Minibinder design against the addiction module toxin RelE

The target is the addiction module toxin RelE from an unclassified Candidatus Peregrinibacteria organism.

Target sequence: MYKIVITEHFKKQLKKLVKKDRFLKERVINTLNCFDKNQSIAIGRAIFKIRIQGLGKGKSGGYRLYIFLLEAEGILAPICIYSKNDIESISFDELADHFRLIKAELASLL

Starting binder: QEPITNDQLLAFLRRVAKHPDRARKNLGKTDADVAQMKRWLALFEAGEPGKLSERDRIVAELHYTMYMRYLAQ

Predicted starting complex, target first:
Amino acid sequence: MYKIVITEHFKKQLKKLVKKDRFLKERVINTLNCFDKNQSIAIGRAIFKIRIQGLGKGKSGGYRLYIFLLEAEGILAPICIYSKNDIESISFDELADHFRLIKAELASLL
Amino acid sequence: QEPITNDQLLAFLRRVAKHPDRARKNLGKTDADVAQMKRWLALFEAGEPGKLSERDRIVAELHYTMYMRYLAQ
């Protein structure tokens, strides 16, 4: 079981989405708690991509959640989240920007 | 996960530059992605991989990892 660390950077992103999906925070936390490295898609730099179900079937495209695993520390930290209804996908450049920001914040907390 | 070496990135960047149409078609890379990777290749060919910023290194390694996953299919 990993310790989940939520940065202020990620909280700001999540807050925007919770305005439209009031229970999204619960689904994000449950997803992180159930995270299994061996059943997840690794995309490099200890980053994993995870789907989160949206509001009921047929009306939402769901969400993409990117997470960072500090294996040696036993820490799991979300990097960024976006709605498939708002954005088809984010670029690796944008993901790298988010990643650098949460790494800096994690370094200050640890 | 083993660190990605400069030699691994160089070989990958050379492959993209040699077959940019395959990178677009098979790996879903945009024209901007290909152009960026060609600029990175120029740094490696000049013997200056250390001039690759931390941000660009992260992006290059993400591209490399997706390429390796494509090859493993």
């Amino acid at each position: 079981m990993y310790k989940i660390v939520i940065t202020e950077h990620f909280k700001k992103q999540l807050k925007k989405l919770v305005k439209k999906d009031r229970f999204l925070k619960e689904r994000v936390i449950n997803t992180l708690n159930c995270f299994d490295k061996n059943q997840s898609i690794a995309i490099g730099r200890a980053i994993f991509k995870i789907r989160i179900q949206g509001l009921g079937k047929g009306k939402s495209g769901g969400y993409r959640l990117y997470i960072f695993l500090l294996e040696a520390e036993g820490i799991l930290a979300p990097i960024c989240i976006y709605s498939k209804n708002d954005i088809e996908s984010i670029s690796f450049d944008e993901l790298a920007d988010h990643f650098r920001l949460i790494k800096a914040e994690l370094a200050s907390l640890l | 996960q083993e660190p990605i070496t400069n030699d691994q990135l160089l070989a990958f960047l050379r492959r993209v530059a040699k077959h940019p149409d395959r990178a677009r078609k098979n790996l879903g890379k945009t024209d901007a992605d290909v152009a960026q990777m060609k600029r990175w290749l120029a740094l490696f060919e000049a013997g200056e991989p250390g001039k690759l910023s931390e941000r660009d290194r992260i992006v290059a390694e993400l591209h490399y990892t997706m390429y390796m996953r494509y090859l493993a299919q």

All structures and binding outcomes here are computed, not measured.

The first step puts proline in place of the binder's Glu2, a loop residue with no lasting target contact. Introducing it is predicted to lower binding. The variant has no reliable docking position, which the contacts do not explain, and the starting design remains the current lead.

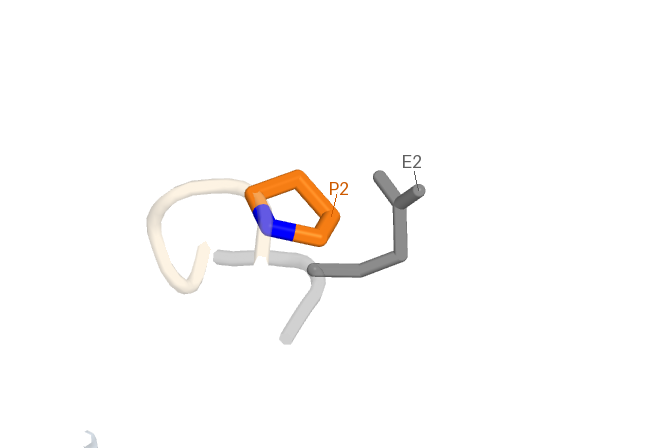
Proline in place of Glu2, with no target residue nearby; close-ups show old side chains in gray, new ones in orange and target residues in blue. These views use one predicted model apiece and draw its polar contacts as dashes; only those that persist from model to model count as bonds in the text.

Next come glutamine in place of Leu62 and serine in place of Thr65, on the binder's fourth helix. Both original residues rest against the target's Ile43 and Gly44, and Leu62 also meets its Phe92. After these swaps, predicted affinity is much lower, with no dependable model of the complex. Polar glutamine may suit this greasy patch poorly, though either swap could be responsible.

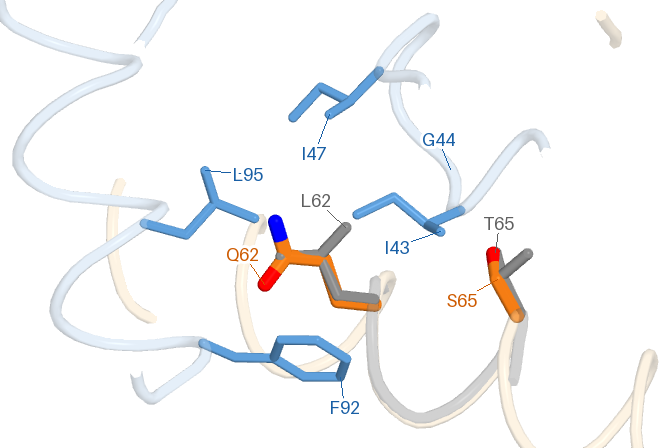
Glutamine 62 and serine 65, overlaid on the earlier pose, near target Ile43, Gly44 and Phe92.

The third step tries leucine in place of Val59 and glycine in place of Arg69, on the same helix. Val59 sits against the target's Phe92 and Asp93, while Arg69 only grazes its Ile41 and Ala42. Once both are introduced, the modelled interaction weakens sharply and placement becomes uncertain. Leucine might crowd the site, or flexible glycine might loosen the helix.

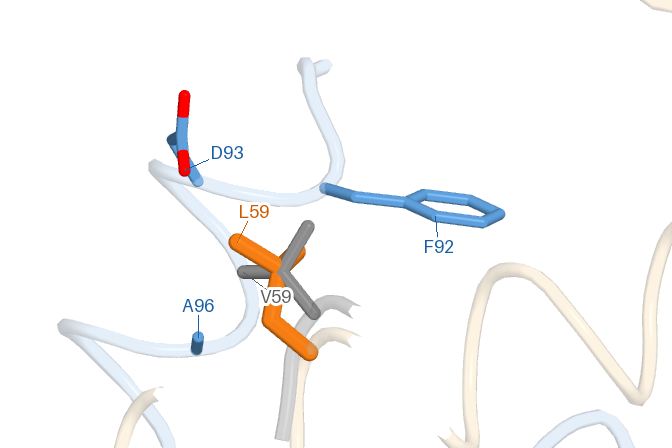
Leucine in place of Val59, near target Phe92, Asp93 and Ala96.

The following step uses valine in place of Glu54 and glutamate in place of Arg57. Glu54, on the fourth helix, forms salt bridges with the target's Arg100 and Lys103, and Arg57 brushes its Arg45. With this pair, predicted binding weakens greatly, and no convincing complex emerges. Valine cannot form those salt bridges, a plausible cause, although the charge reversal at 57 may contribute.

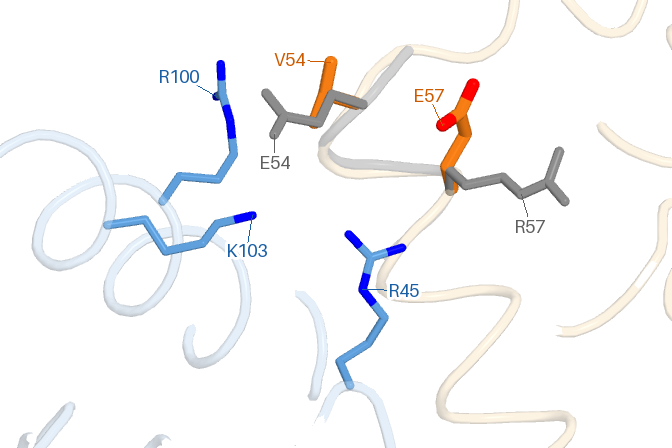
Valine 54 and glutamate 57, overlaid on the earlier pose, near target Arg45, Arg100 and Lys103.

Step five has phenylalanine in place of Leu62, at the target's Ile43, Gly44 and Phe92, and valine in place of the lightly touching Arg69. Introducing them is expected to lower binding substantially. The binder has no trustworthy placement. The ring may be too bulky despite being hydrophobic, and valine is also a poor helix former.

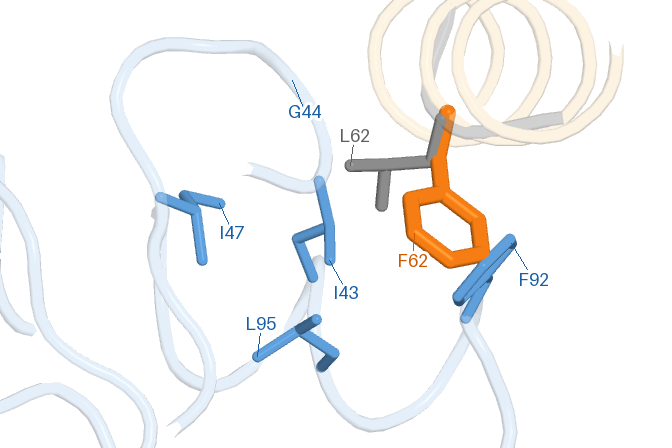
Phenylalanine in place of Leu62, overlaid on the earlier pose, near target Ile43, Phe92 and Leu95.

The next swap is phenylalanine in place of Glu61, a fourth-helix residue that lies against the target's Arg45 and makes a salt bridge with it. After the swap, computed affinity is far lower, and the docking is unresolved. An aromatic ring can stack on arginine, but here it apparently cannot substitute for an opposite charge.

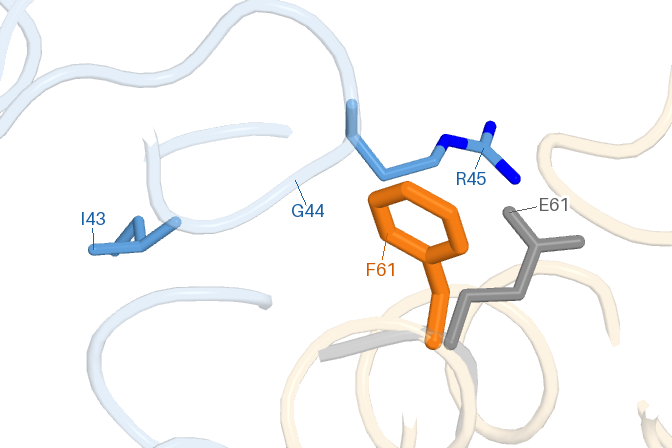
Phenylalanine in place of Glu61, overlaid on the earlier pose, near target Ile43, Gly44 and Arg45.

Step seven places glutamine in place of Glu54, the partner of the target's Arg100 and Lys103. Once it is introduced, the predicted interaction weakens markedly, leaving no reliable binding position. Glutamine has nearly the shape of glutamate but is neutral, so the negative charge itself probably matters.

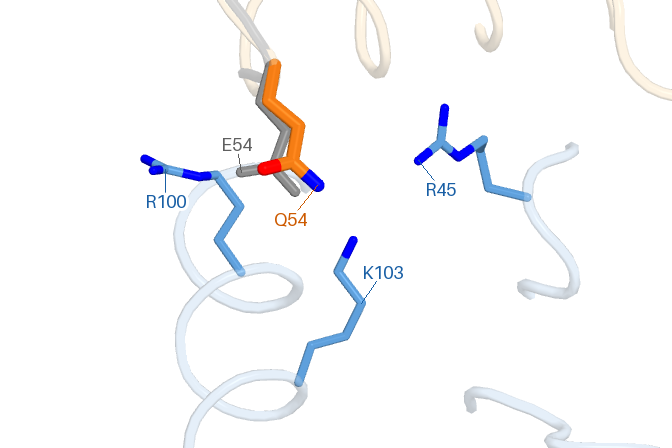
Glutamine in place of Glu54, overlaid on the earlier pose, near target Arg100 and Lys103.

Then comes glutamate in place of Thr65, which leans on the target's Ile43 and Gly44. With it, predicted binding holds about steady, and the starting design stays the current lead. Glu65 touches only Gly44, and the binder's Met66 loses Ile43. Meanwhile the binder's Arg69 settles against Ile43 and hydrogen-bonds to the backbone of target Ala42, so gains and losses may cancel.

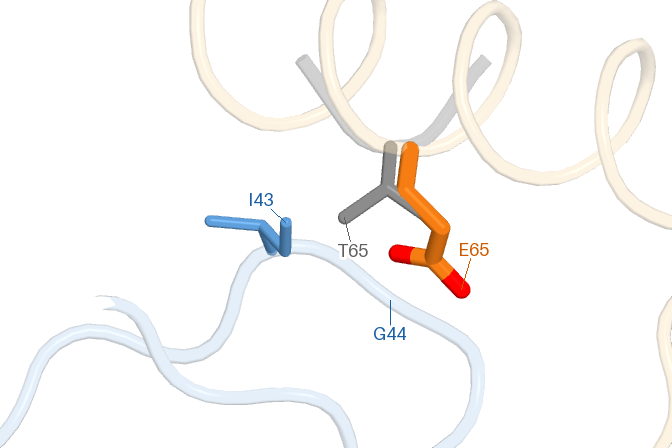
Glutamate in place of Thr65, beside target Ile43 and Gly44.

Step nine tries asparagine in place of Met66, which reaches from the fourth helix to the target's Ile43 and Phe92. Introducing it is predicted to raise binding greatly, and this design becomes the current lead. Asn66 keeps only the Phe92 contact, so the contacts offer no clear explanation. Perhaps a shorter side chain lets the helix sit more comfortably.

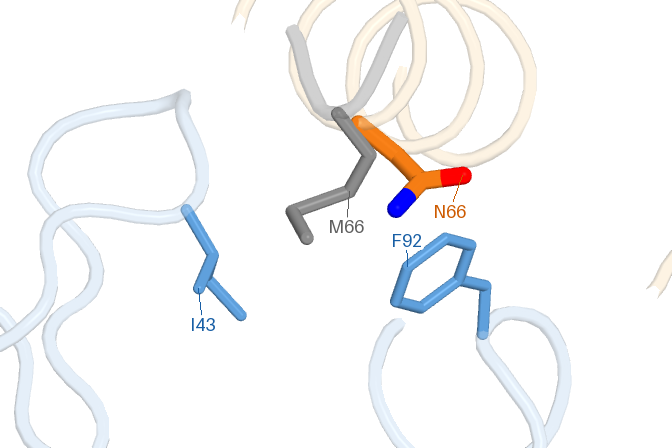
Asparagine in place of Met66, beside target Ile43 and Phe92.

The next step combines leucine in place of Val59 with phenylalanine in place of Leu62, two residues that share the target's Phe92. After these swaps, expected affinity is far below that of the current lead, with no credible docking. Both add bulk, suggesting limited room, but neither is tested alone.

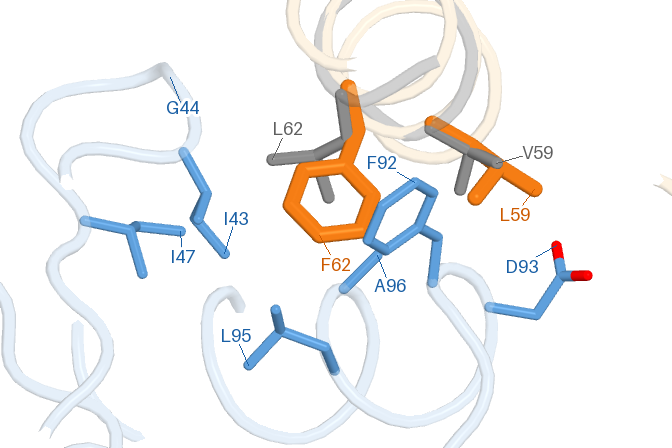
Leucine 59 and phenylalanine 62, overlaid on the earlier pose, near target Ile43, Phe92 and Asp93.

Step eleven brings isoleucine in place of Arg55 and histidine in place of Asn66. Arg55, on the fourth helix, lies along the target's Asp93 and Arg100 and forms salt bridges with its Asp93 and Asp97; Asn66 touches its Phe92. Once both are introduced, the modelled interaction weakens severely and the binder's position is uncertain. Losing the positive charge is a likely cause, though histidine also restores bulk at 66.

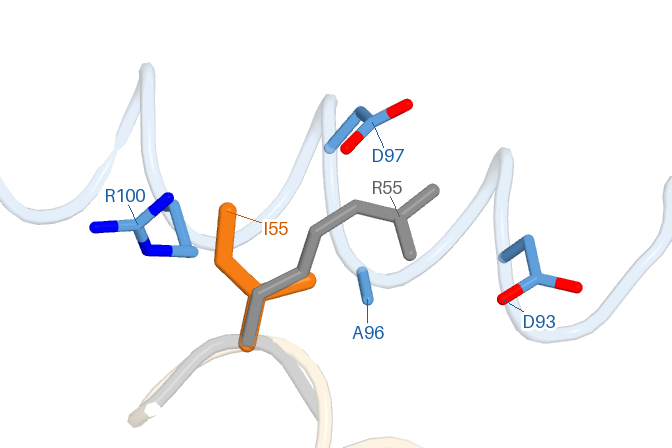
Isoleucine in place of Arg55, overlaid on the earlier pose, near target Asp93, Asp97 and Arg100.

Next are phenylalanine in place of Trp40, a third-helix residue without persistent target contact, and serine in place of Thr65, beside the target's Ile43 and Gly44. With them, predicted binding improves, and both join Asn66 in the current lead. Phe40 stays clear of the target and Ser65 only skims it, but the binder's Arg69 now rests on Ile43 and hydrogen-bonds to the backbone of Ala42 and Ile43. Serine may make room for this, though the gain cannot be assigned to one swap. Its presence here also casts more suspicion on glutamine 62 in step two.

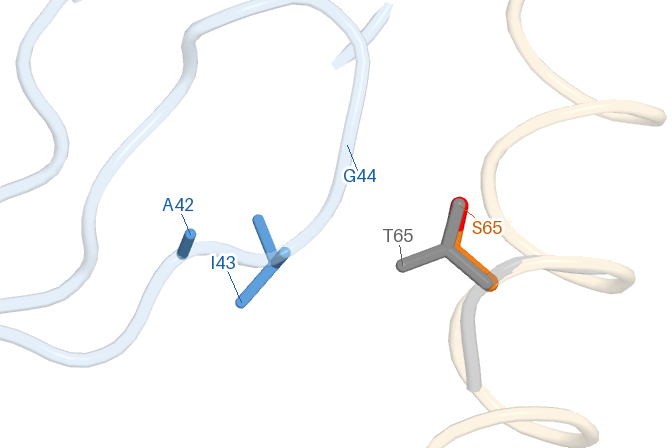
Serine in place of Thr65, beside target Ala42, Ile43 and Gly44.

Step thirteen has asparagine in place of Arg55, the partner of the target's Asp93 and Asp97, and tryptophan in place of Ser65, which skims its Ile43 and Gly44. Introducing them is predicted to lower binding steeply. Asn55 touches and hydrogen-bonds to target Arg100, and Trp65 presses on Ile43 and Gly44, but both salt bridges from 55 disappear. The binder's Asp56 comes near the like-charged Asp93, its Glu61 no longer lies against Arg45, and its Arg69 loses the hydrogen bond to Ile43. The new contacts seemingly cannot offset these costs.

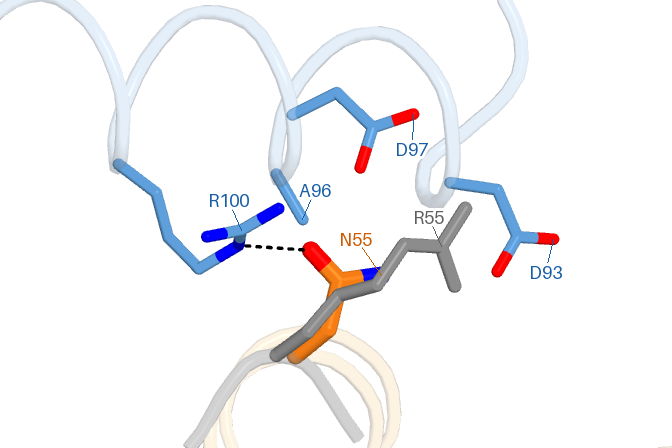
Asparagine in place of Arg55, near target Asp93, Asp97 and Arg100.

The following step tries glutamine in place of Val59 and tyrosine in place of Leu62, both of which touch the target's Phe92. After these swaps, predicted affinity is much lower, and no dependable complex forms in the model. Each adds size and polarity, which this largely hydrophobic surface may not accommodate.

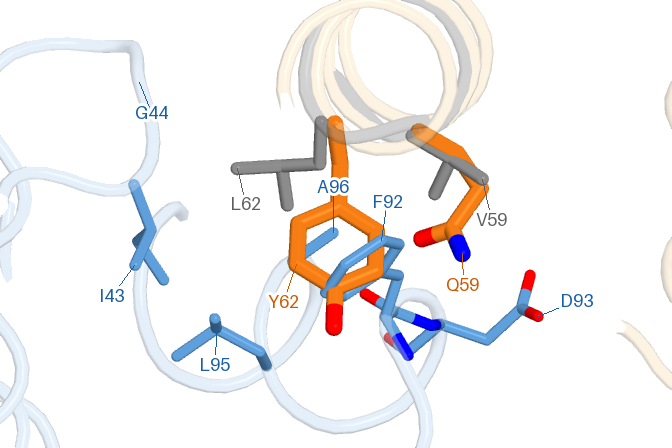
Glutamine 59 and tyrosine 62, overlaid on the earlier pose, near target Ile43, Phe92 and Asp93.

Step fifteen uses valine in place of Ile58 and glutamine in place of Glu61. Ile58 nestles against the target's Ala96, Phe99 and Arg100, and Glu61 pairs with its Arg45. Once both are introduced, the computed interaction weakens drastically, without a reliable placement. Valine may underfill the site, while glutamine, like phenylalanine earlier, gives up the charge at 61.

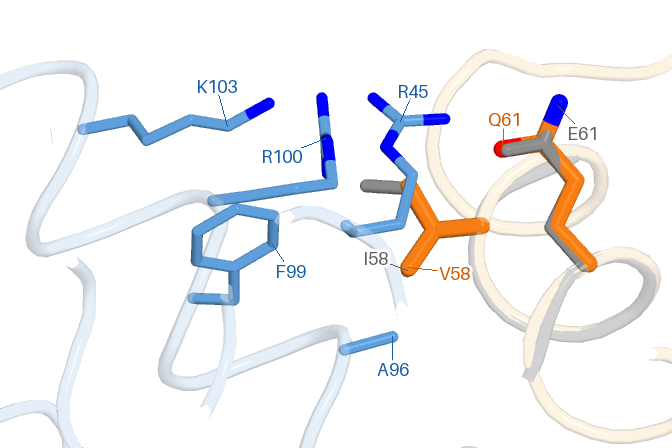
Valine 58 and glutamine 61, overlaid on the earlier pose, near target Arg45, Ala96 and Phe99.

Then come proline in place of Glu2 and glutamate in place of Arg15, on the first helix; neither original residue keeps contact with the target. With these swaps, predicted binding improves, and both enter the current lead. Neither new residue holds a target contact, though the binder's Leu62 now also reaches target Leu95. The effect is presumably indirect. Proline alone lowered predicted binding in the starting design, so its effect may depend on context, or Glu15 may outweigh it.

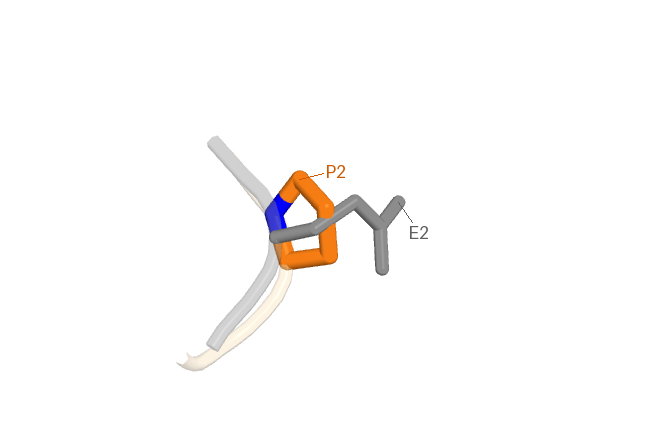
Proline in place of Glu2, with no target residue close enough to show.

Step seventeen puts glycine in place of Glu54 and methionine in place of Arg69. Glu54 pairs with the target's Arg100 and Lys103, and Arg69 hydrogen-bonds to the backbone of its Ala42 and Ile43. Introducing both is expected to lower binding sharply. No trustworthy docking remains, plausibly because neither new side chain can make those polar contacts.

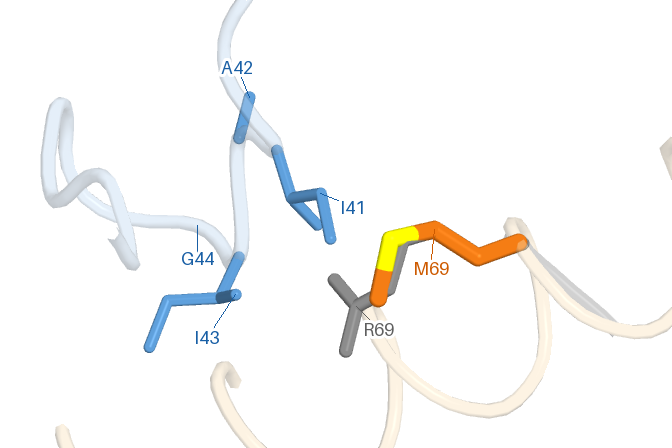
Methionine in place of Arg69, overlaid on the earlier pose, near target Ala42, Ile43 and Gly44.

The best design is the one from step sixteen, carrying Pro2, Glu15, Phe40, Ser65 and Asn66. It is predicted to bind far better than the start, with a confidently modelled interface.

Final binder: QPPITNDQLLAFLREVAKHPDRARKNLGKTDADVAQMKRFLALFEAGEPGKLSERDRIVAELHYSNYMRYLAQ

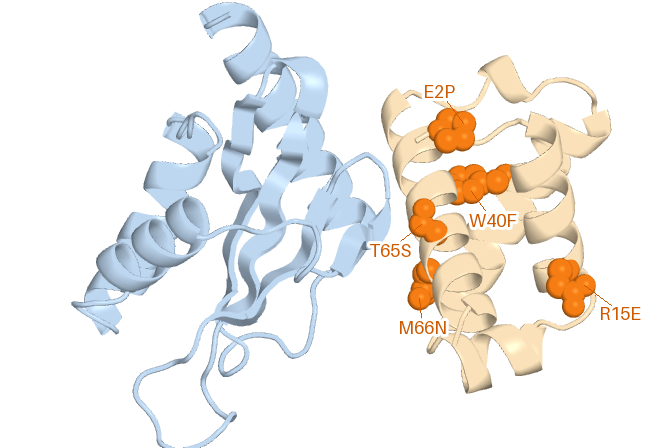
The final complex, with the target in pale blue, the binder in pale orange and side chains that differ from the start as orange spheres.

Against this target, the predictions favor one helix with a snug hydrophobic center and matched charges around it. The center is binder Ile58 against target Ala96 and Phe99, Val59 and His63 against Phe92, and Leu62 among Ile43, Gly44, Phe92 and Leu95. Every swap tried at 58, 59 or 62 fares much worse, though always alongside a second change, and His63 is untested.

The favored charges are binder Glu54 facing target Arg100 and Lys103, Glu61 facing Arg45, and Arg55 facing Asp93 and Asp97. Single swaps support the two glutamates most directly. Binder Arg69 adds hydrogen bonds to the backbone of target Ala42 and Ile43, and Gln36 adds one to Asp93.

The predictions also favor compact polar residues at binder positions 65 and 66, with the clearest evidence for Asn66. They argue against neutralizing the salt bridges, enlarging residues 59 and 62, or replacing Arg69 with a side chain that cannot donate hydrogen bonds.